# Supplementary Note: Side-Chain Substitutions at the Interface between a 66-Residue Minibinder and a HEPN Domain

An exposed tryptophan near the start of the target chain, flanked by an arginine, gives this site its most distinctive feature. Around it lie a proline-glycine patch, a hydrophobic groove between helices and a dense cluster of arginines. The target is a SAV-6107-like HEPN domain-containing protein from *Streptomyces*, and the binder is a three-helix minibinder. Structures and outcomes here are all computed by a structural model; they are plausible, but no experiment has tested them.

Target sequence: MRAEAPVHRWPDVGRMVDWRSADALVLTADSVLNRAVEAPPARELVEERSRRLRRGLGEWCEVFAGATHPGARALVRAGRRRVSRPEGGGGEENAWLVLRQVAALVRGFHDLAVRLRGHEGAESP

Starting binder sequence: QEEEEEFIEEFLKDGFTGEEFRKFIIFLIFIDLIDKIEKFFDKYGLDYPDKQKAQKKLWRIFRELL

Each design below alters the working design, which is replaced only when a design is predicted to be better.

## The central groove and the R115 side

The first design combines E20Q+F27Q+K56W. On binder helix 2, E20 forms a salt bridge with the target's R115, and F27 fills a groove lined by target L75, A104, L105 and G108. On helix 3, K56 lies against target V37. Together the substitutions are expected to hurt badly, and the working design stands. The model no longer places the binder reliably, so no new contacts can be read. A likely contributor is F27Q, which puts a polar amide into a hydrophobic groove.

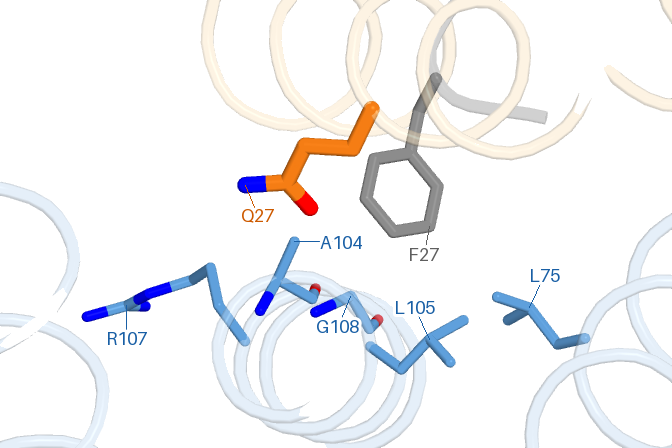
Close-up of F27Q beside target L75, A104, L105 and G108, with the old side chain in gray, the new one in orange and the target's residues in blue. Each close-up shows one of several predicted models, with close polar atoms joined by dashes; the text goes by what most predictions agree on, which may be fewer bonds.

The next design is L28F+D32Y+Y48L. L28 covers target A74 and L75 from helix 2, D32 has no steady partner, and Y48, on helix 3, rests on target G90. This design is expected to be a weaker binder and is set aside. F28 keeps both of its neighbors, Y32 gains none, and L48 has only slight contact with G90. Away from the substitutions, binder E10 loses its salt bridge with target R9. These contacts do not show which substitution is responsible.

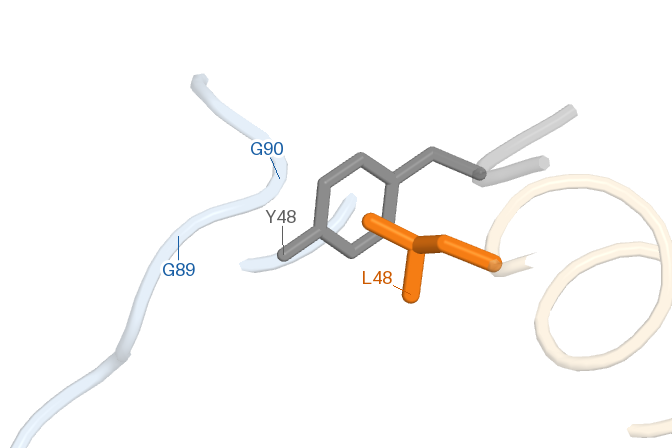
Close-up of Y48L near target G89 and G90.

G15F+D32M follows. G15, in the loop between helices 1 and 2, makes a backbone hydrogen bond to target R115; D32 again touches nothing steadily. The modelled interaction gets weaker, so the working design is unchanged. F15 now lies against target R115, L116 and H119, the glycine's hydrogen bond is gone, and the whole binder shifts. The likely reason is size: a large ring replaces a residue with no side chain.

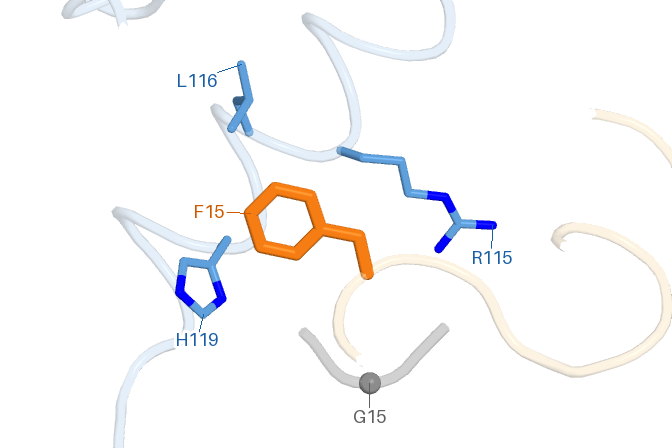
Close-up of G15F near target R115, L116 and H119, with the old binder laid onto the new pose.

In E10T+L28F, the first substitution is on helix 1, where E10 forms a salt bridge and a backbone hydrogen bond with target R9 and touches H69 and P70. The second again replaces L28, which covers A74 and L75. The pair is expected to reduce affinity and is not kept. T10 touches target H8 and H69, while F28 meets G71 and L75. Binder D14 also loses its salt bridge with R9. L28F has now appeared in two weaker designs, so a bulky ring may suit this position poorly, though other substitutions came with it each time.

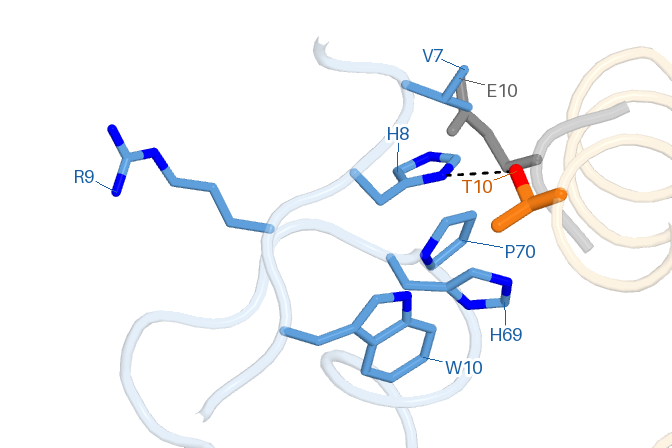
Close-up of E10T near target H8, R9, H69 and P70.

## The P70–G71 patch and the arginine cluster

F7N+F11Y+I31A changes three hydrophobic residues. F7 covers target P70 and G71, F11 covers H69 and G71, and I31, on helix 2, touches L105. The design is predicted to be strongly harmful and is dropped. No dependable placement of the binder remains. Asparagine is polar and alanine is small, so a loss of hydrophobic cover probably contributes; the three effects cannot be separated.

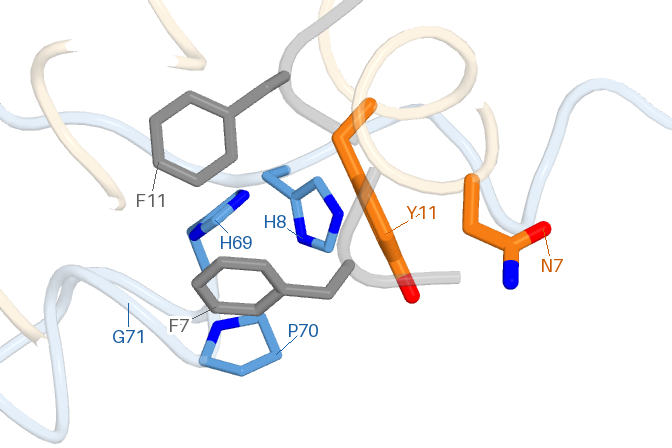
Close-up of F7N and F11Y near target H69, P70 and G71.

D35R+R60E reverses two charges. Binder D35 forms salt bridges with target R81, R82 and R85, and binder R60 pairs with the target's E38. The result is expected to be a far weaker binder, leaving the working design in place. The predicted complex loses its definition. Like charges now face each other at both positions, and repulsion is the probable cause.

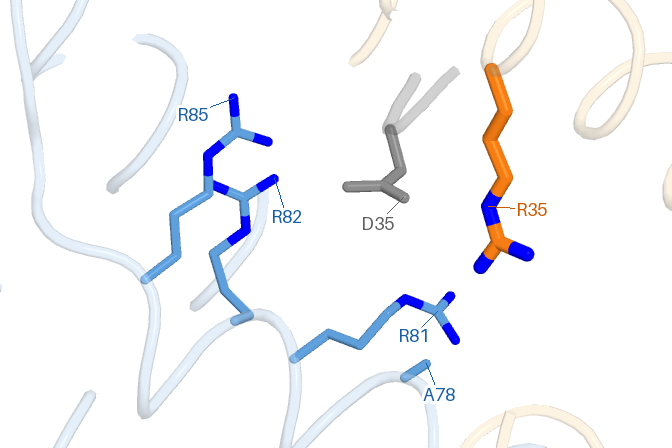
Close-up of D35R facing target R81, R82 and R85, with the variant laid onto the earlier design's pose.

F7N returns in F7N+F24Y. F7 sits on P70 and G71, while F24, on helix 2, sits on G71 and L75. The pair is expected to hurt, and neither substitution is carried forward. N7 retains only P70, and Y24 makes only marginal contact with target L112. Both new side chains bring polar groups to a largely nonpolar surface, which plausibly costs affinity.

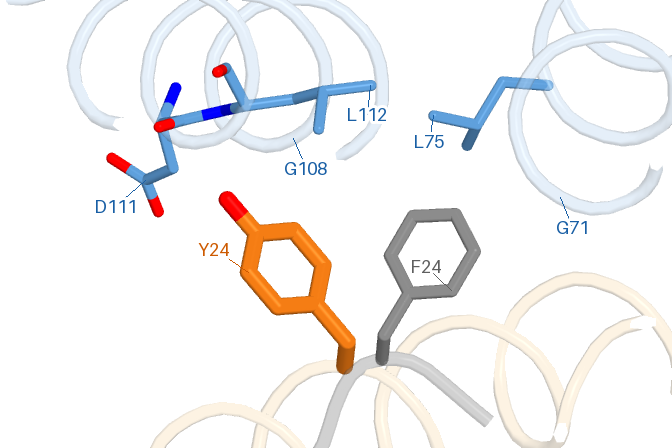
Close-up of F24Y near target G71, L75 and L112.

## The W10 corner and the binder's first loop

D14E+F24I+Q52I begins at the corner around the tryptophan. D14 has a salt bridge with target R9, hydrogen bonds to W10 and H69, and a backbone hydrogen bond to H119. F24 covers G71 and L75; Q52, on helix 3, lies on E93 and L97. The combination is predicted to be harmful, so the working design stays. E14 keeps just one hydrogen bond, to target H8; I24 moves to L112 and R115, and I52 holds both of its neighbors. Glutamate has the same charge as aspartate but is longer, and may not fit this corner as well.

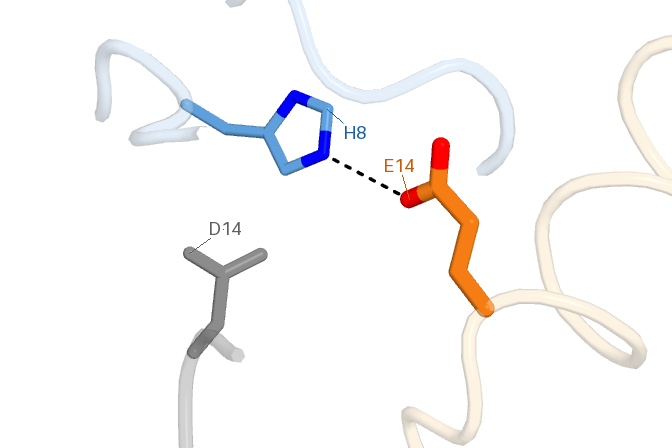
Close-up of D14E near target H8, with the old binder laid onto the new pose.

G15W+I34Q+R60K tests the loop again. G15 has its backbone hydrogen bond to R115, I34 touches target Q101, and R60 pairs with the target's E38. Affinity is expected to fall sharply, and the design is discarded. The model finds no trustworthy arrangement. K60 keeps the positive charge, so the bulk of W15 is a more likely contributor, although I34Q cannot be excluded.

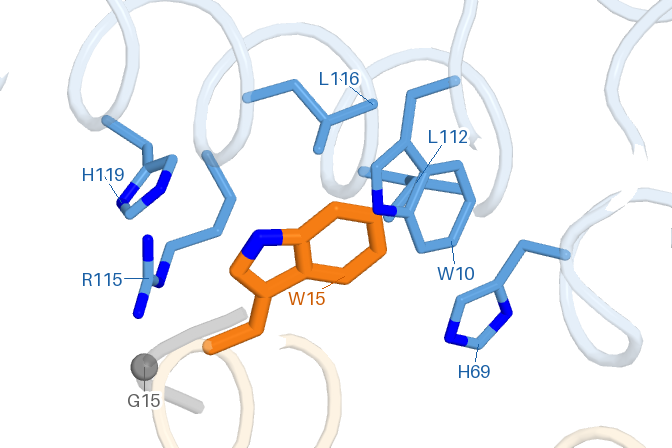
Close-up of G15W near target W10, L112, R115 and L116, with the variant laid onto the earlier design's pose.

## From P70 to the E93–L97 ridge

F7I+I31L+Y48E starts from F7 on P70 and G71, I31 on L105, and Y48 on G90. This design is expected to be a stronger binder and becomes the working design. I7 and L31 keep their contacts, while E48 lies only loosely near G90 and N94. Elsewhere, binder E3 gains a salt bridge with target R77, E6 reaches P70, and F11 gains a backbone hydrogen bond to H69; binder E38 loses its salt bridge with R82. Isoleucine and leucine probably succeed by staying hydrophobic, though the gain belongs to the trio.

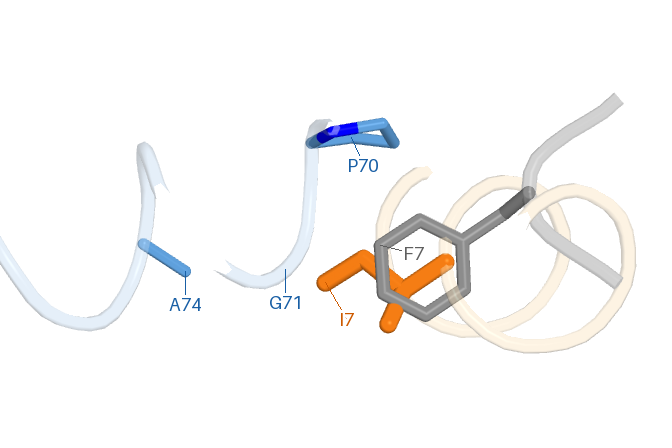
Close-up of F7I near target P70 and G71.

Q52I+E64G comes next. In the working design, the Q52 side chain hydrogen-bonds to the backbone of target G90 and lies on E93 and L97; E64 has no steady contact. The substitutions are expected to enhance affinity, and both are carried forward. I52 gives up the hydrogen bond but keeps E93 and L97, and binder I34 regains Q101. A hydrophobic side chain plausibly suits L97. The contacts do not reveal what E64G contributes.

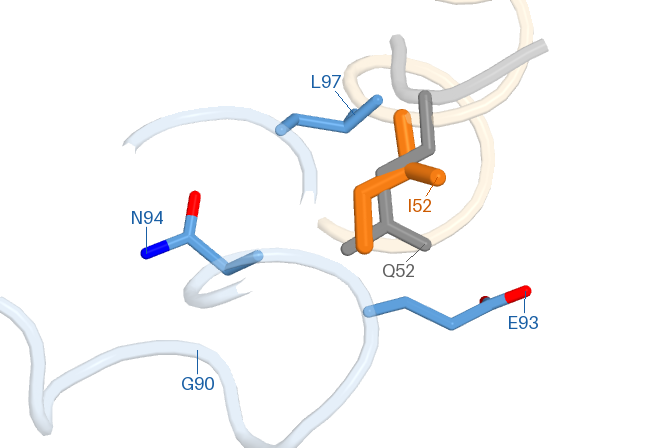
Close-up of Q52I near target G90, E93 and L97.

## The A104 groove and the V37 edge

In F27L+R60H, F27 covers target L75, A104 and L105, and binder R60 pairs with the target's E38. The modelled interaction gets stronger, so this becomes the working design. L27 touches A104 alone, while H60 lies on V37 and hydrogen-bonds to the target's E38. F24 leaves G71 and L75 for D111, and binder K23 gains a salt bridge with D111. That new pairing of opposite charges may help offset the smaller contact at position 27.

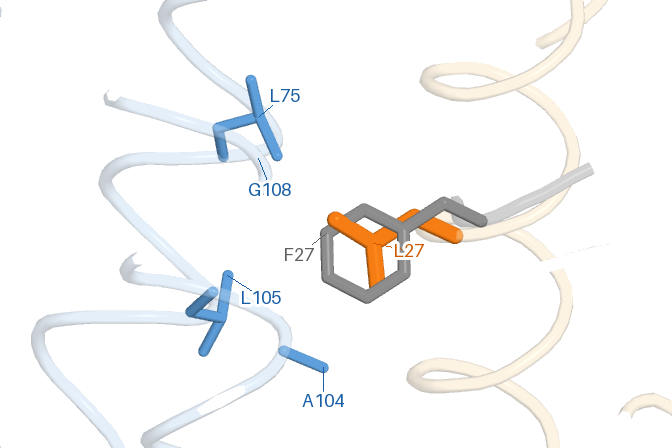
Close-up of F27L near target L75, A104 and L105.

L28I+W59F affects L28, which covers A74 and L75, and W59, the helix 3 residue touching target L33, V37, R100 and Q101. The pair is predicted to be harmless, neither better nor worse, and is not adopted. I28 keeps its contacts; F59 touches V37, L97 and R100. Both replacements remain hydrophobic, which probably explains the tolerance.

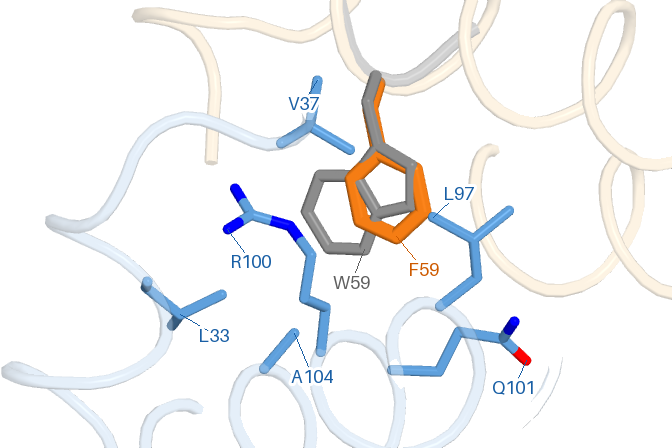
Close-up of W59F near target L33, V37, L97, R100 and Q101.

## H69, R9 and the arginines again

E10S+F11L+A54T removes E10, with its salt bridge to R9 and contacts with H69 and P70, and F11, which covers W10 and H69 and makes a backbone hydrogen bond to H69. A54 touches nothing steadily. Predicted affinity drops steeply, and the design is rejected. S10 keeps H69 and P70, but L11 keeps only H69. Losing the aromatic cover over W10 may matter, though the substitutions are not isolated.

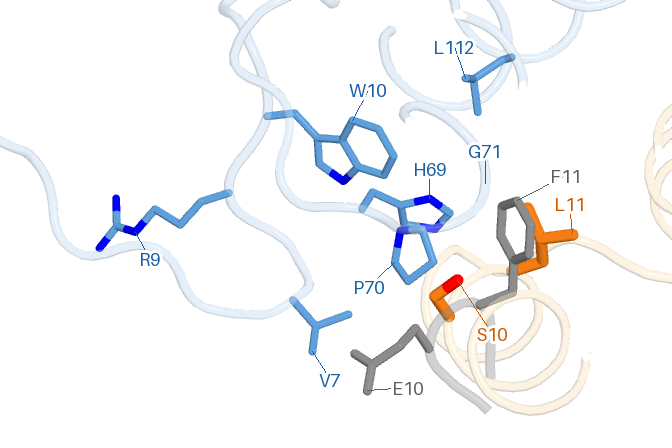
Close-up of E10S and F11L near target R9, W10, H69 and P70.

E10S+F21I repeats the change at E10, with its charge pairing to R9, and adds one at F21, which has no steady contact. Expected affinity is essentially unchanged, and the working design is retained. S10 keeps its backbone hydrogen bond to H69, while D14 exchanges its salt bridge with R9 for a hydrogen bond to H8. That exchange may balance the loss. The result also suggests that E10S alone does not explain the previous design's steep drop, unless F21I compensates.

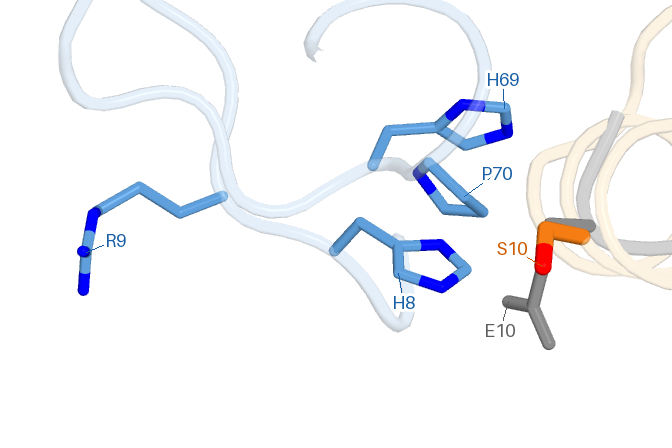
Close-up of E10S near target H8, R9, H69 and P70.

E20Q+D35K+E38R alters three acids on helix 2. E20 pairs with R115, D35 with R81 and R82, and binder E38 with R85. The design is expected to be a drastically weaker binder and is not kept. Its predicted placement becomes unreliable. Two positive side chains now confront an arginine cluster, so repulsion is the likely reason, with the lost charge at position 20 a possible addition.

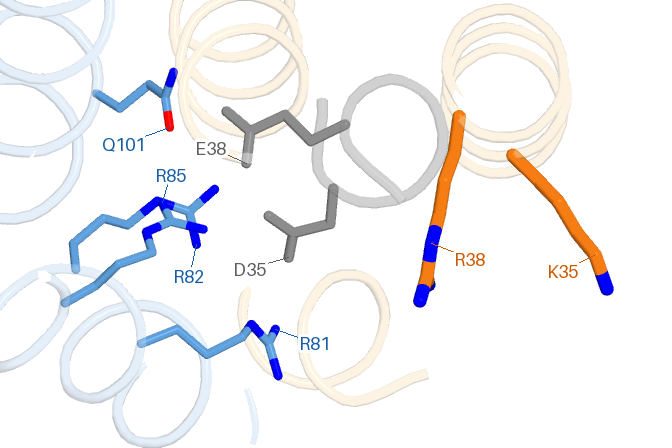
Close-up of D35K and E38R near target R81, R82 and R85, with the variant laid onto the earlier design's pose.

The best design is therefore the one reached with F27L+R60H. It differs from the start by F7I+F27L+I31L+Y48E+Q52I+R60H+E64G and is predicted to be a far stronger binder.

Final binder sequence: QEEEEEIIEEFLKDGFTGEEFRKFIILLIFLDLIDKIEKFFDKYGLDEPDKIKAQKKLWHIFRGLL

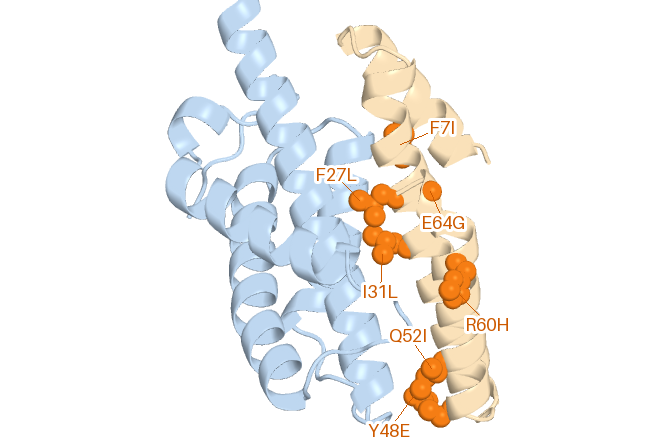
The whole final complex, with the target in pale blue, the binder in pale orange and the side chains that differ from the start as orange spheres.

## What this target wants from a binder

The predictions favor acids facing the target's arginines. Binder position 35 should stay negative: both positive replacements appear in designs that fare very badly. Keeping acids at 20 and 38 is also sensible, though neither is tested alone. Position 10 seems more forgiving, since serine is tolerated in one combination.

Hydrophobic side chains suit positions 7, 27, 28, 31 and 52. Isoleucine at 7, leucine at 27 and 31, and isoleucine at 52 all belong to the best design, while polar replacements at 7 and 27 accompany losses. At 28, leucine or isoleucine looks safer than phenylalanine. Phenylalanine remains the best-supported choice at 11 and 24, and position 59 accepts either tryptophan or phenylalanine.

The first loop favors glycine at 15, where both bulky aromatics accompany losses, and aspartate at 14 looks preferable to glutamate. At 60, histidine or arginine can serve the target's E38, whereas an acid there is best avoided. Most of these substitutions were made in groups, so the lessons for single positions remain provisional.